A binder for this MPN domain-containing protein from Pseudomonadota has to cover a chemically mixed surface. Exposed leucine and valine sit among arginines on the target's helices, while a neighbouring loop offers aromatic and aliphatic side chains along with backbone groups. The problem is to bury the greasy parts without stranding the polar ones. All structures and binding effects here are computed, and none has been measured.

The target sequence is: MAGQDVFSAEVLGAIYRHAAETYPEECCGFVFADARVHRGENIQNQLNERSPEVYRRSAANGYTFAVADTLLLNRSLRGDNPVRVIYHSHPDVGAYFSREDEDKALFMGQPIHPVTYLVVDVRAGEAMGAKLFEWNGEGFVCSREFPGNP

The starting design, a 92-residue minibinder, is: MEELIKEFAAELKKVLKAIRSDPGLDAEEALEIRQRGLASIKKKAEKAAESMSPEEKKEFAERFLEGYRAFLEAVDDILEELLEKEERRKRR

Predicted complex (target, then binder):
């Protein structure tokens, strides 16, 4: 239980590098219970090009995991080393849990996945910090903040 | 409540059938069909729940999510198969 806090400096550093490398687009990924960081592939641009009426945002302001990542996420939640954190980055707009983030996380006001969400604030190619959003029974609230240089 | 849950389970099965019946799909196309179908089903479910109490909405959502998870497993199996098929084509 106490060892379930996955946010070491090493984990945050890996997430921040991913976010900085992906700037000015959103990165996405997740962290398993054993603190392994998995970089996801954001296929938002491909989906936006194929079906703009469904996927109205590009990778500049939205994310969607590639199929292989989605499979890994879903299977982990049924196993012994589940994903604990889904992360993504917000280029130039700050770390907040948007309406779109909530729409992905909820069905009729109930969490789809038993996970927390980390949003990384990236500006000019540099991770400025991150906020963790957790379900409190009624909504996602910011429960932790992290500085930009873990 | 039971009848409504069965109706939405049937809607999920229709999406699954649409994915299974098109032999020309790649994995991303199948994911798109899933996402589009789910968006439609979610909208219908939200409309059906407009007359429900907060307690009824919670029960409905929880029970819908049970069927949704089973649906996800079925789609995951199909997506995995499609990805494997695509990798074989790329190696040729």
């Amino acid at each position: 239980m106490a060892g379930q806090d996955v946010f070491s400096a090493e984990v945050l550093g890996a997430i921040y590098r991913h976010a900085a490398e992906t700037y000015p687009e959103e990165c996405c990924g997740f962290v398993f219970a054993d603190a392994r960081v998995h970089r996801g592939e954001n296929i938002q641009n491909q989906l936006n090009e194929r079906s703009p009426e469904v996927y109205r945002r590009s990778a500049a302001n939205g994310y969607t995991f590639a199929v292989a990542d989605t499979l890994l996420l879903n299977r982990s939640l049924r196993g012994d080393n589940p994903v604990r954190v889904i992360y993504h980055s917000h280029p130039d707009v700050g770390a907040y849990f948007s309406r779109e983030d909530e729409d992905k996380a909820l069905f009729m006001g109930q969490p789809i996945h038993p996970v927390t969400y980390l949003v990384v604030d990236v500006r000019a190619g540099e991770a400025m910090g991150a906020k963790l959003f957790e379900w409190n029974g009624e909504g996602f609230v910011c429960s932790r903040e992290f500085p930009g240089n873990p | 409540m039971e009848e409504l849950i069965k109706e939405f389970a049937a809607e999920l099965k229709k999406v699954l059938k649409a994915i299974r019946s098109d032999p020309g799909l790649d994995a991303e196309e199948a994911l798109e069909i899933r996402q589009r179908g789910l968006a439609s089903i979610k909208k219908k479910a939200e409309k059906a729940a407009e007359s429900m109490s907060p307690e009824e909405k919670k029960e409905f959502a929880e029970r819908f999510l049970e069927g949704y998870r089973a649906f996800l497993e079925a789609v995951d199996d199909i997506l995995e198969e499609l990805l494997e098929k695509e990798e074989r084509r790329k190696r040729r």

The binder meets the target mainly through its second and third helices. Each round edits the incumbent, the leading design at that point, and is judged against it.

The first round tries Lys42Leu, and predicted binding is reduced. On the second helix, either side chain rests against Phe107 of the target's loop, so the added hydrophobicity finds no new partner. Elsewhere, binder Gln35 and Glu73 lose touch with target Tyr55 and Arg78, which may contribute. The starting design stays.

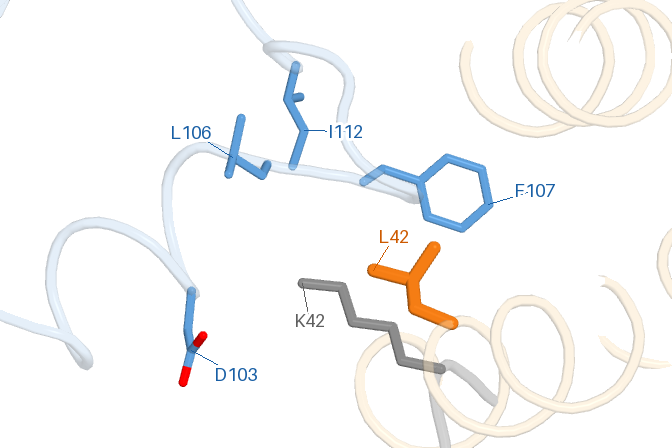
Lys42Leu beside target Asp103, Leu106, Phe107 and Ile112, with the old side chain gray, the new one orange and target residues blue. These views use one predicted model apiece and draw its polar contacts as dashes; the description keeps to bonds found in a majority of the models.

Glu28Leu is predicted to improve binding and becomes the incumbent. The glutamate, early in the second helix, forms a salt bridge with target Arg50; leucine lies against that arginine instead, and binder Glu32 picks up target Leu47. Arginine has a long aliphatic stem, and covering it is plausibly worth more than an exposed ion pair.

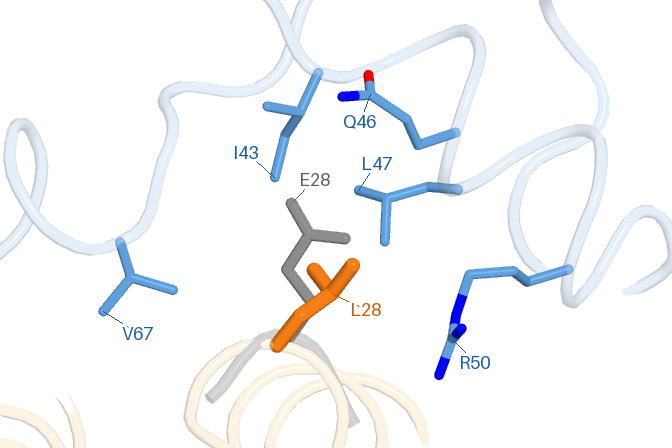
Glu28Leu with target Ile43, Leu47 and Arg50.

Ala27Leu + Leu28Trp + Lys42Val is inferior by the score and is dropped. Tryptophan spreads over target Ile43, Gln46, Leu47 and Arg50, while positions 27 and 42 keep their target partners, Val67 and Phe107. But binder Glu32 loses Leu47, and binder Arg36 its hydrogen bond to target Ser51. The extra bulk may displace its neighbours, though no edit is isolated.

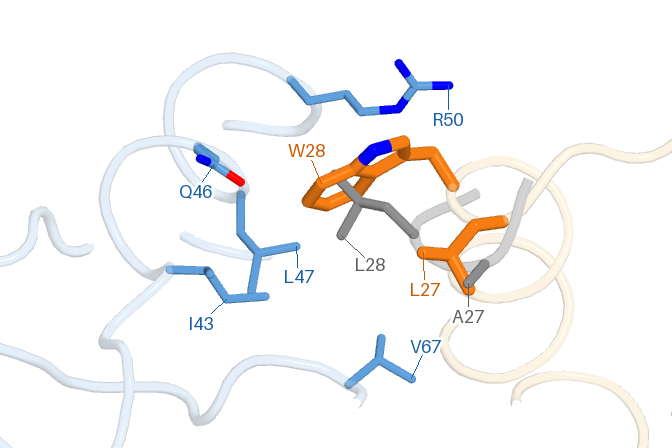
Leu28Trp and Ala27Leu near target Ile43, Gln46, Leu47, Arg50 and Val67.

With Arg36Lys, predicted binding is essentially unchanged, so arginine stays. Lysine keeps the second helix's contact with target Val54 but gives up the hydrogen bond to Ser51 and a salt bridge to Glu53. Those links seem dispensable, or are offset by a new bridge from binder Asp77 to target Arg75.

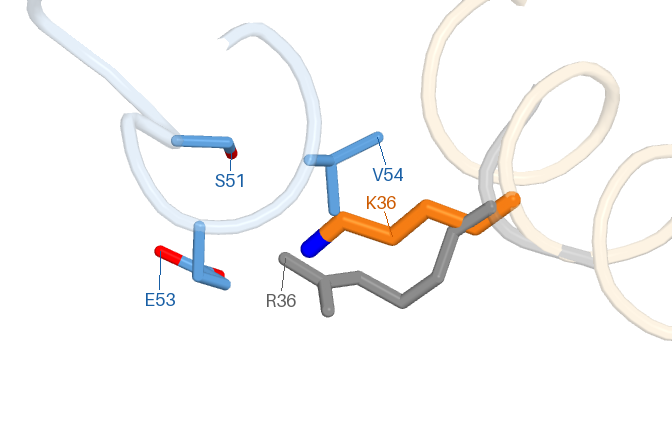
Arg36Lys with target Ser51, Glu53 and Val54.

Glu46Met + Glu80Tyr gives a predicted loss and is set aside. Methionine settles against target Met108, which the glutamate only grazes. On the third helix, tyrosine lies along target Leu71 and Arg75 but cannot keep the salt bridge to the latter, a possible cost.

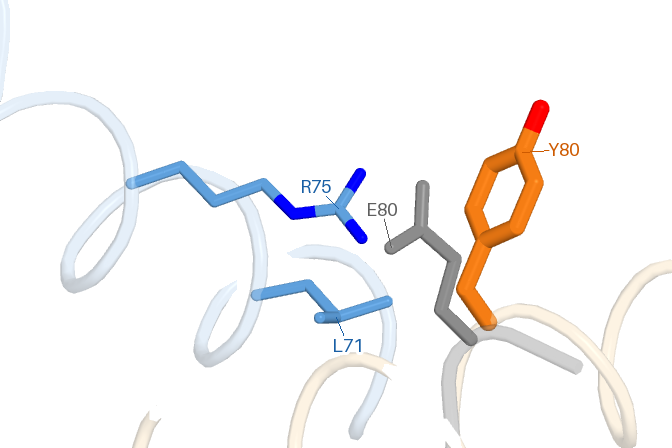
Glu80Tyr with target Leu71 and Arg75.

Glu29Trp + Glu32Gln + Glu80Tyr is far inferior by the score and is discarded. Tryptophan leans on target Arg50, and glutamine exchanges a salt bridge with Arg50 for a hydrogen bond to Ser51 and contact with Tyr55. Tyrosine again forfeits the Arg75 bridge, this time only brushing Leu71. Removing three acids opposite a basic surface may be too much at once.

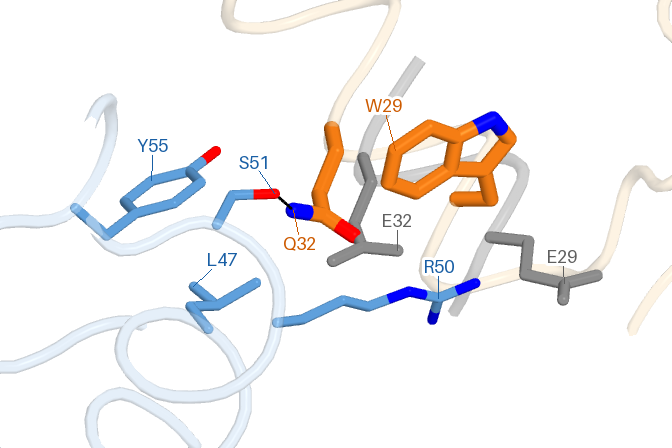
Glu32Gln and Glu29Trp with target Leu47, Arg50, Ser51 and Tyr55.

Phe60Tyr + Leu79Ile, both on the third helix, leaves predicted binding about level, and the incumbent stands. Either ring meets target Met108. Isoleucine keeps target Leu71 but lets go of Val67, which binder Leu28 now reaches, so the packing seems merely redistributed.

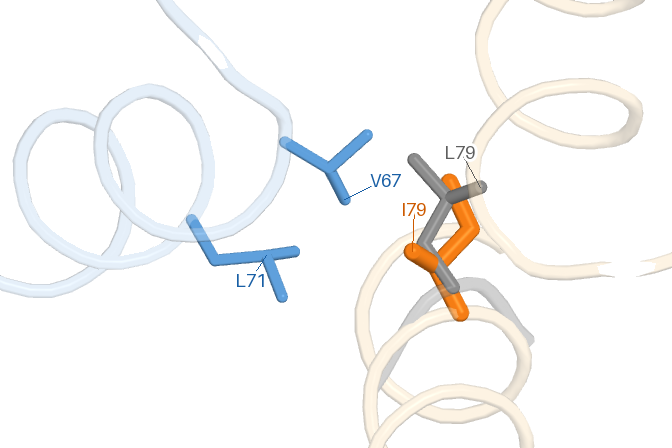
Leu79Ile with target Val67 and Leu71.

Leu31Val + Glu46Arg + Glu73Gln likewise makes no clear predicted difference and is not kept. The shorter valine draws back from target Val67, arginine finds no lasting partner, and glutamine turns a glancing contact with target Arg78 into a hydrogen bond. Small effects may be cancelling.

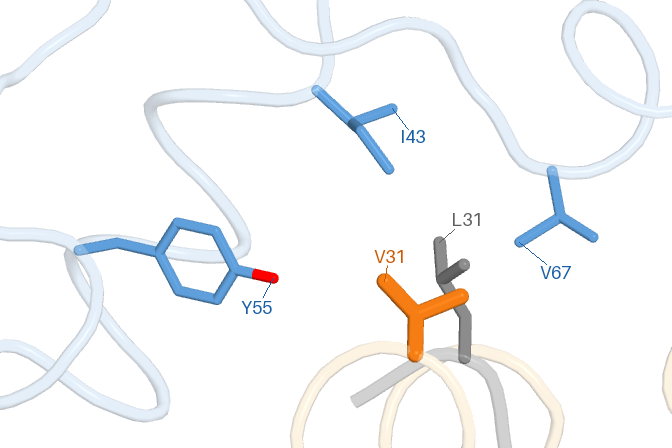
Leu31Val with target Ile43, Tyr55 and Val67.

Ala27Ile + Tyr68His + Asp76Phe is predicted to impair binding and goes no further. Isoleucine makes only marginal contact with target Val67, and histidine loses the tyrosine's hold on target Ile112. Phenylalanine, on the third helix, covers target Thr70 and Leu71 but sacrifices the aspartate's hydrogen bond to Asn74. Any of these could be responsible.

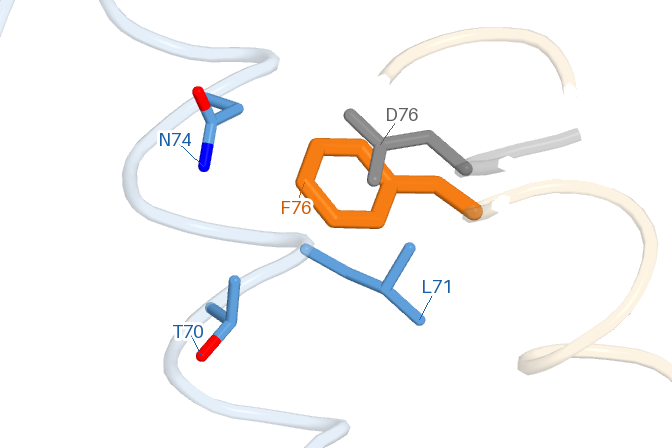
Asp76Phe with target Thr70, Leu71 and Asn74.

Leu83His reduces predicted binding, so leucine is retained. Late in the third helix, it sits snugly against target Val67 and Ala68, whereas histidine only skims Ala68. A flat, polar ring is probably a poor match for this small aliphatic patch.

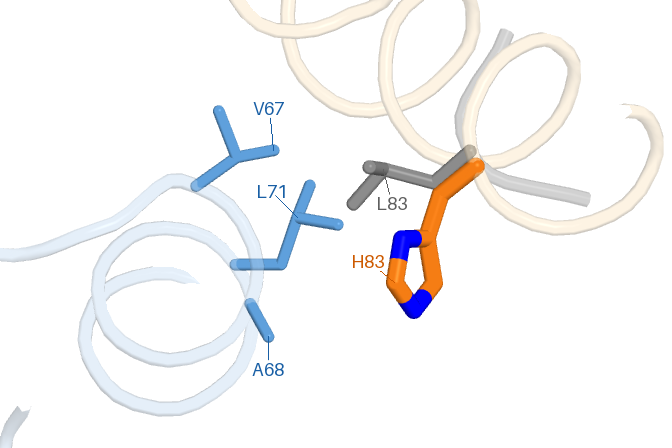
Leu83His with target Val67, Ala68 and Leu71.

Glu32Met + Ala45Gly brings a predicted gain and takes over as incumbent. Methionine gives up the salt bridge to target Arg50 but stays against Leu47 and Arg50 and extends to Tyr55, a setting that suits a flexible nonpolar chain. Position 45 remains at the fringe of target Met108. The contacts point toward methionine, but the pair is never separated.

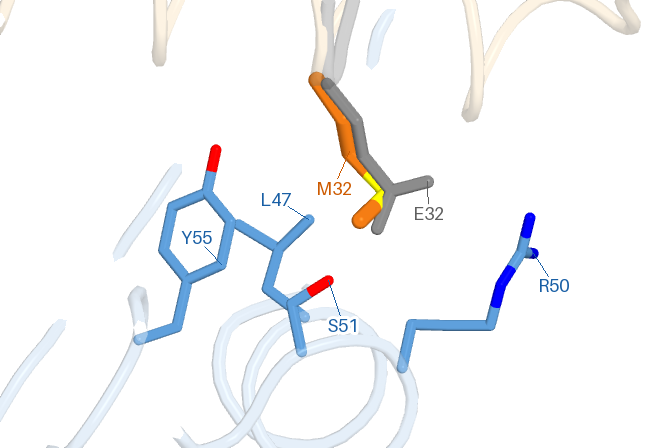
Glu32Met with target Leu47, Arg50, Ser51 and Tyr55.

After Leu65Phe, predicted binding is much the same, and the edit is left behind. This third-helix leucine has no persistent partner in the incumbent, while phenylalanine reaches target Phe107 and Ile112. The contacts do not explain why that brings no benefit.

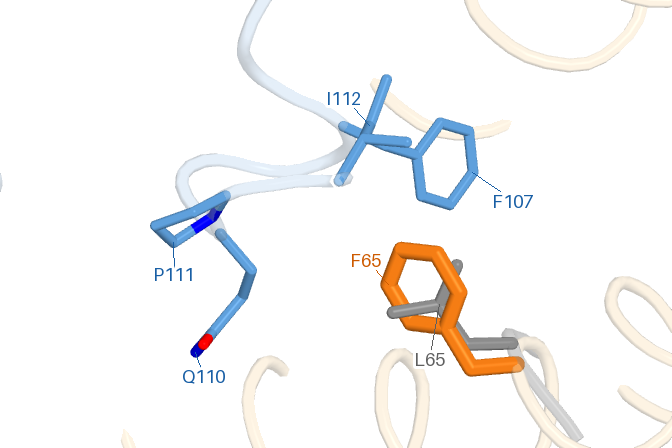
Leu65Phe with target Phe107, Gln110, Pro111 and Ile112.

Leu83Phe is a predicted loss, and leucine again stays. The ring still contacts target Val67 and Ala68, but binder Leu79, one turn away, loses Val67. Taken with the histidine result, this suggests that the patch selects for shape as well as hydrophobicity.

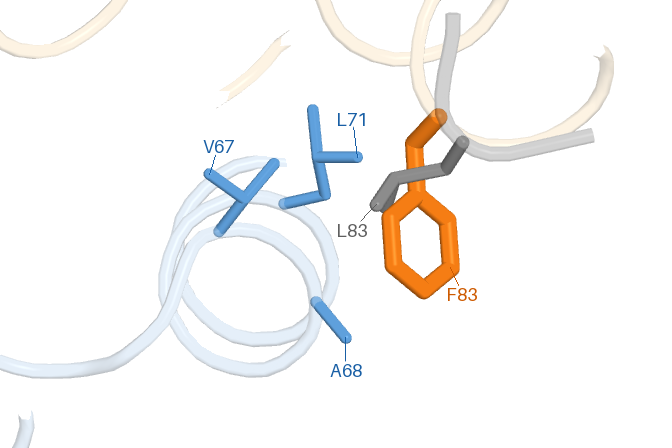
Leu83Phe with target Val67, Ala68 and Leu71.

Lys42Ile + Glu73Trp + Asp77Glu is inferior by the score and is not adopted. In this incumbent, Lys42 hydrogen-bonds to the backbone of target Asp103 and Leu106 while lying against Phe107; isoleucine keeps only the ring contact. Tryptophan replaces a salt bridge to target Arg78 with simple packing, and position 77 stays unengaged. Blame cannot be apportioned, though leucine, valine and isoleucine at 42 all lack the lysine's amine, and all accompany predicted losses.

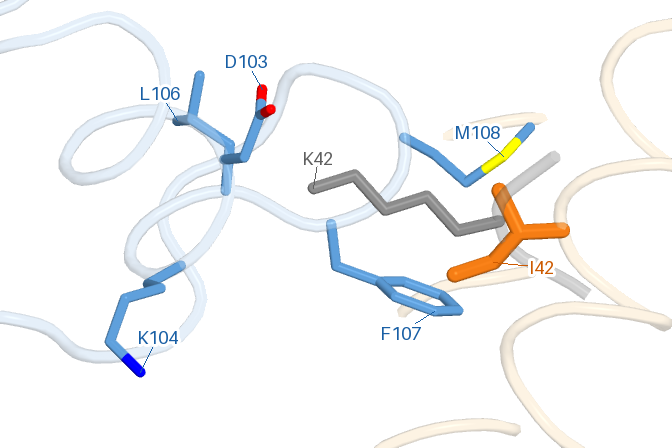
Lys42Ile with target Asp103, Leu106 and Phe107.

Leu72Glu improves predicted binding and is carried forward. The third-helix leucine has no regular contact with the target, whereas glutamate reaches target Asn74 and forms a salt bridge with Arg78. Binder Gln35 also gains a hydrogen bond to target Tyr55. The likely benefit is a complementary charge added without giving up any interface packing.

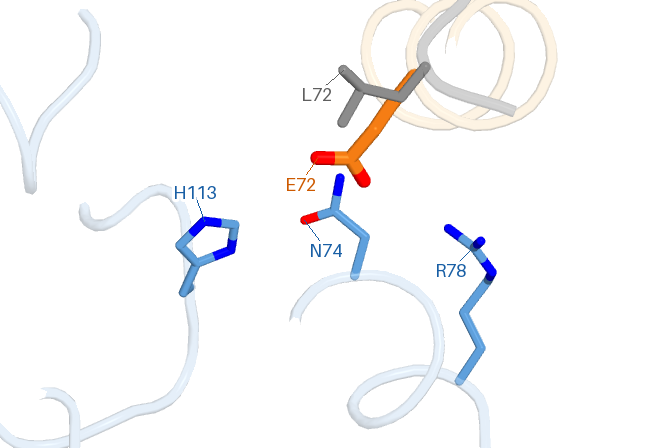
Leu72Glu with target Asn74, Arg78 and His113.

Phe64Leu + Glu73Lys + Leu79Met is superior by the score and becomes the incumbent. Leucine touches target Met108 as well as Phe107, and methionine preserves the contacts with target Val67 and Leu71. Lysine abandons the salt bridge to target Arg78. Binder Leu38 now reaches Phe107 and Ile112, and binder Ala61 reaches Met108, so the smaller residue at 64 may let the loop nestle closer, although the credit belongs to the set.

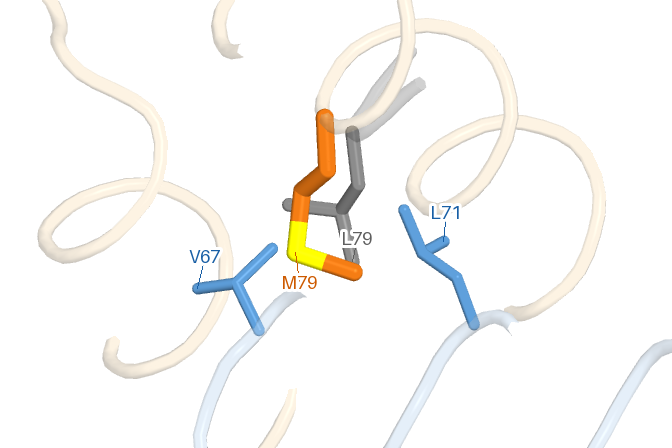
Leu79Met with target Val67 and Leu71.

Arg69Gly + Leu83Glu produces a large predicted loss and is rejected. Glycine removes the arginine's hydrogen bond to the backbone of target Ile112 and may loosen the third helix; binder Leu38 also loses Ile112. Glutamate brings a charge against target Val67 and no longer contacts Ala68. Both edits plausibly hurt.

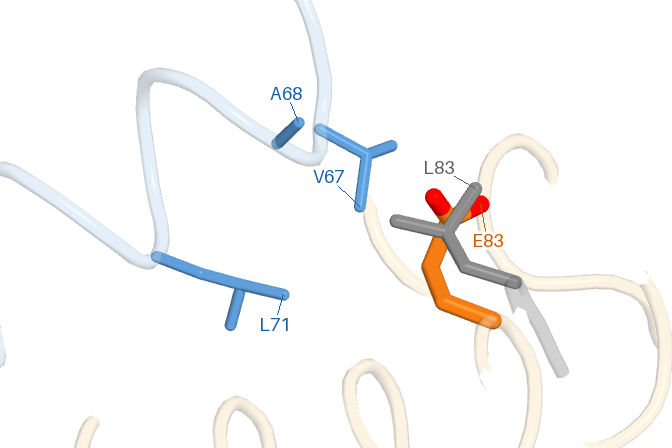
Leu83Glu with target Val67, Ala68 and Leu71.

The best design overall therefore carries Glu28Leu + Glu32Met + Ala45Gly + Phe64Leu + Leu72Glu + Glu73Lys + Leu79Met. It is far superior to the start by the score, and its interface is predicted with confidence.

Its sequence is: MEELIKEFAAELKKVLKAIRSDPGLDALEALMIRQRGLASIKKKGEKAAESMSPEEKKEFAERLLEGYRAFEKAVDDIMEELLEKEERRKRR

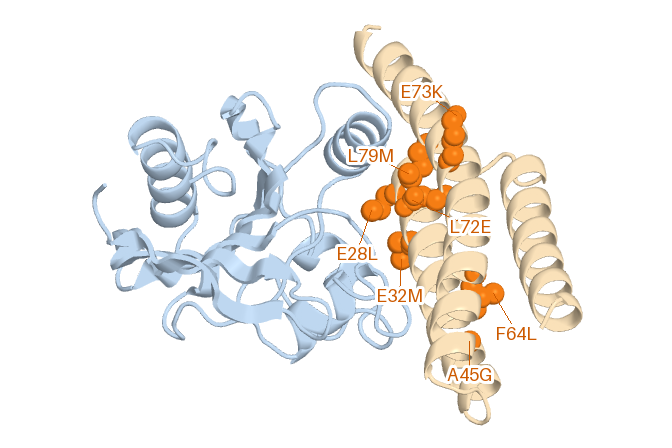
The final complex, with the target pale blue, the binder pale orange and side chains that differ from the start as orange spheres.

The predictions favor moderately sized nonpolar side chains over three target patches. Binder Leu28 and Met32 cover target Leu47 and Arg50, with Met32 extending to Tyr55. Binder Ala27, Leu31, Met79 and Leu83 gather around target Val67, and position 83 prefers leucine to everything else tried. Binder Leu38, Phe60, Leu64 and Leu65 receive the target loop bearing Phe107, Met108 and Ile112.

Around these patches, the models favor polar groups with specific partners: binder Lys42 and Arg69 for the loop's backbone, Asp76 for target Asn74, Glu80 for target Arg75, and Asp26 and Glu29 for target Arg50. Most of these assignments rest on contacts or combined edits. An acid at 72 is favored on its own, although its bridge to Arg78 is not evident in the final model.

The predictions argue against aliphatic replacements for Lys42, rings or an acid at 83, and removing several acids at once opposite the target's arginines. They also discourage adding bulk just to make contact, since no design with a newly introduced aromatic residue is predicted to bind better than its incumbent.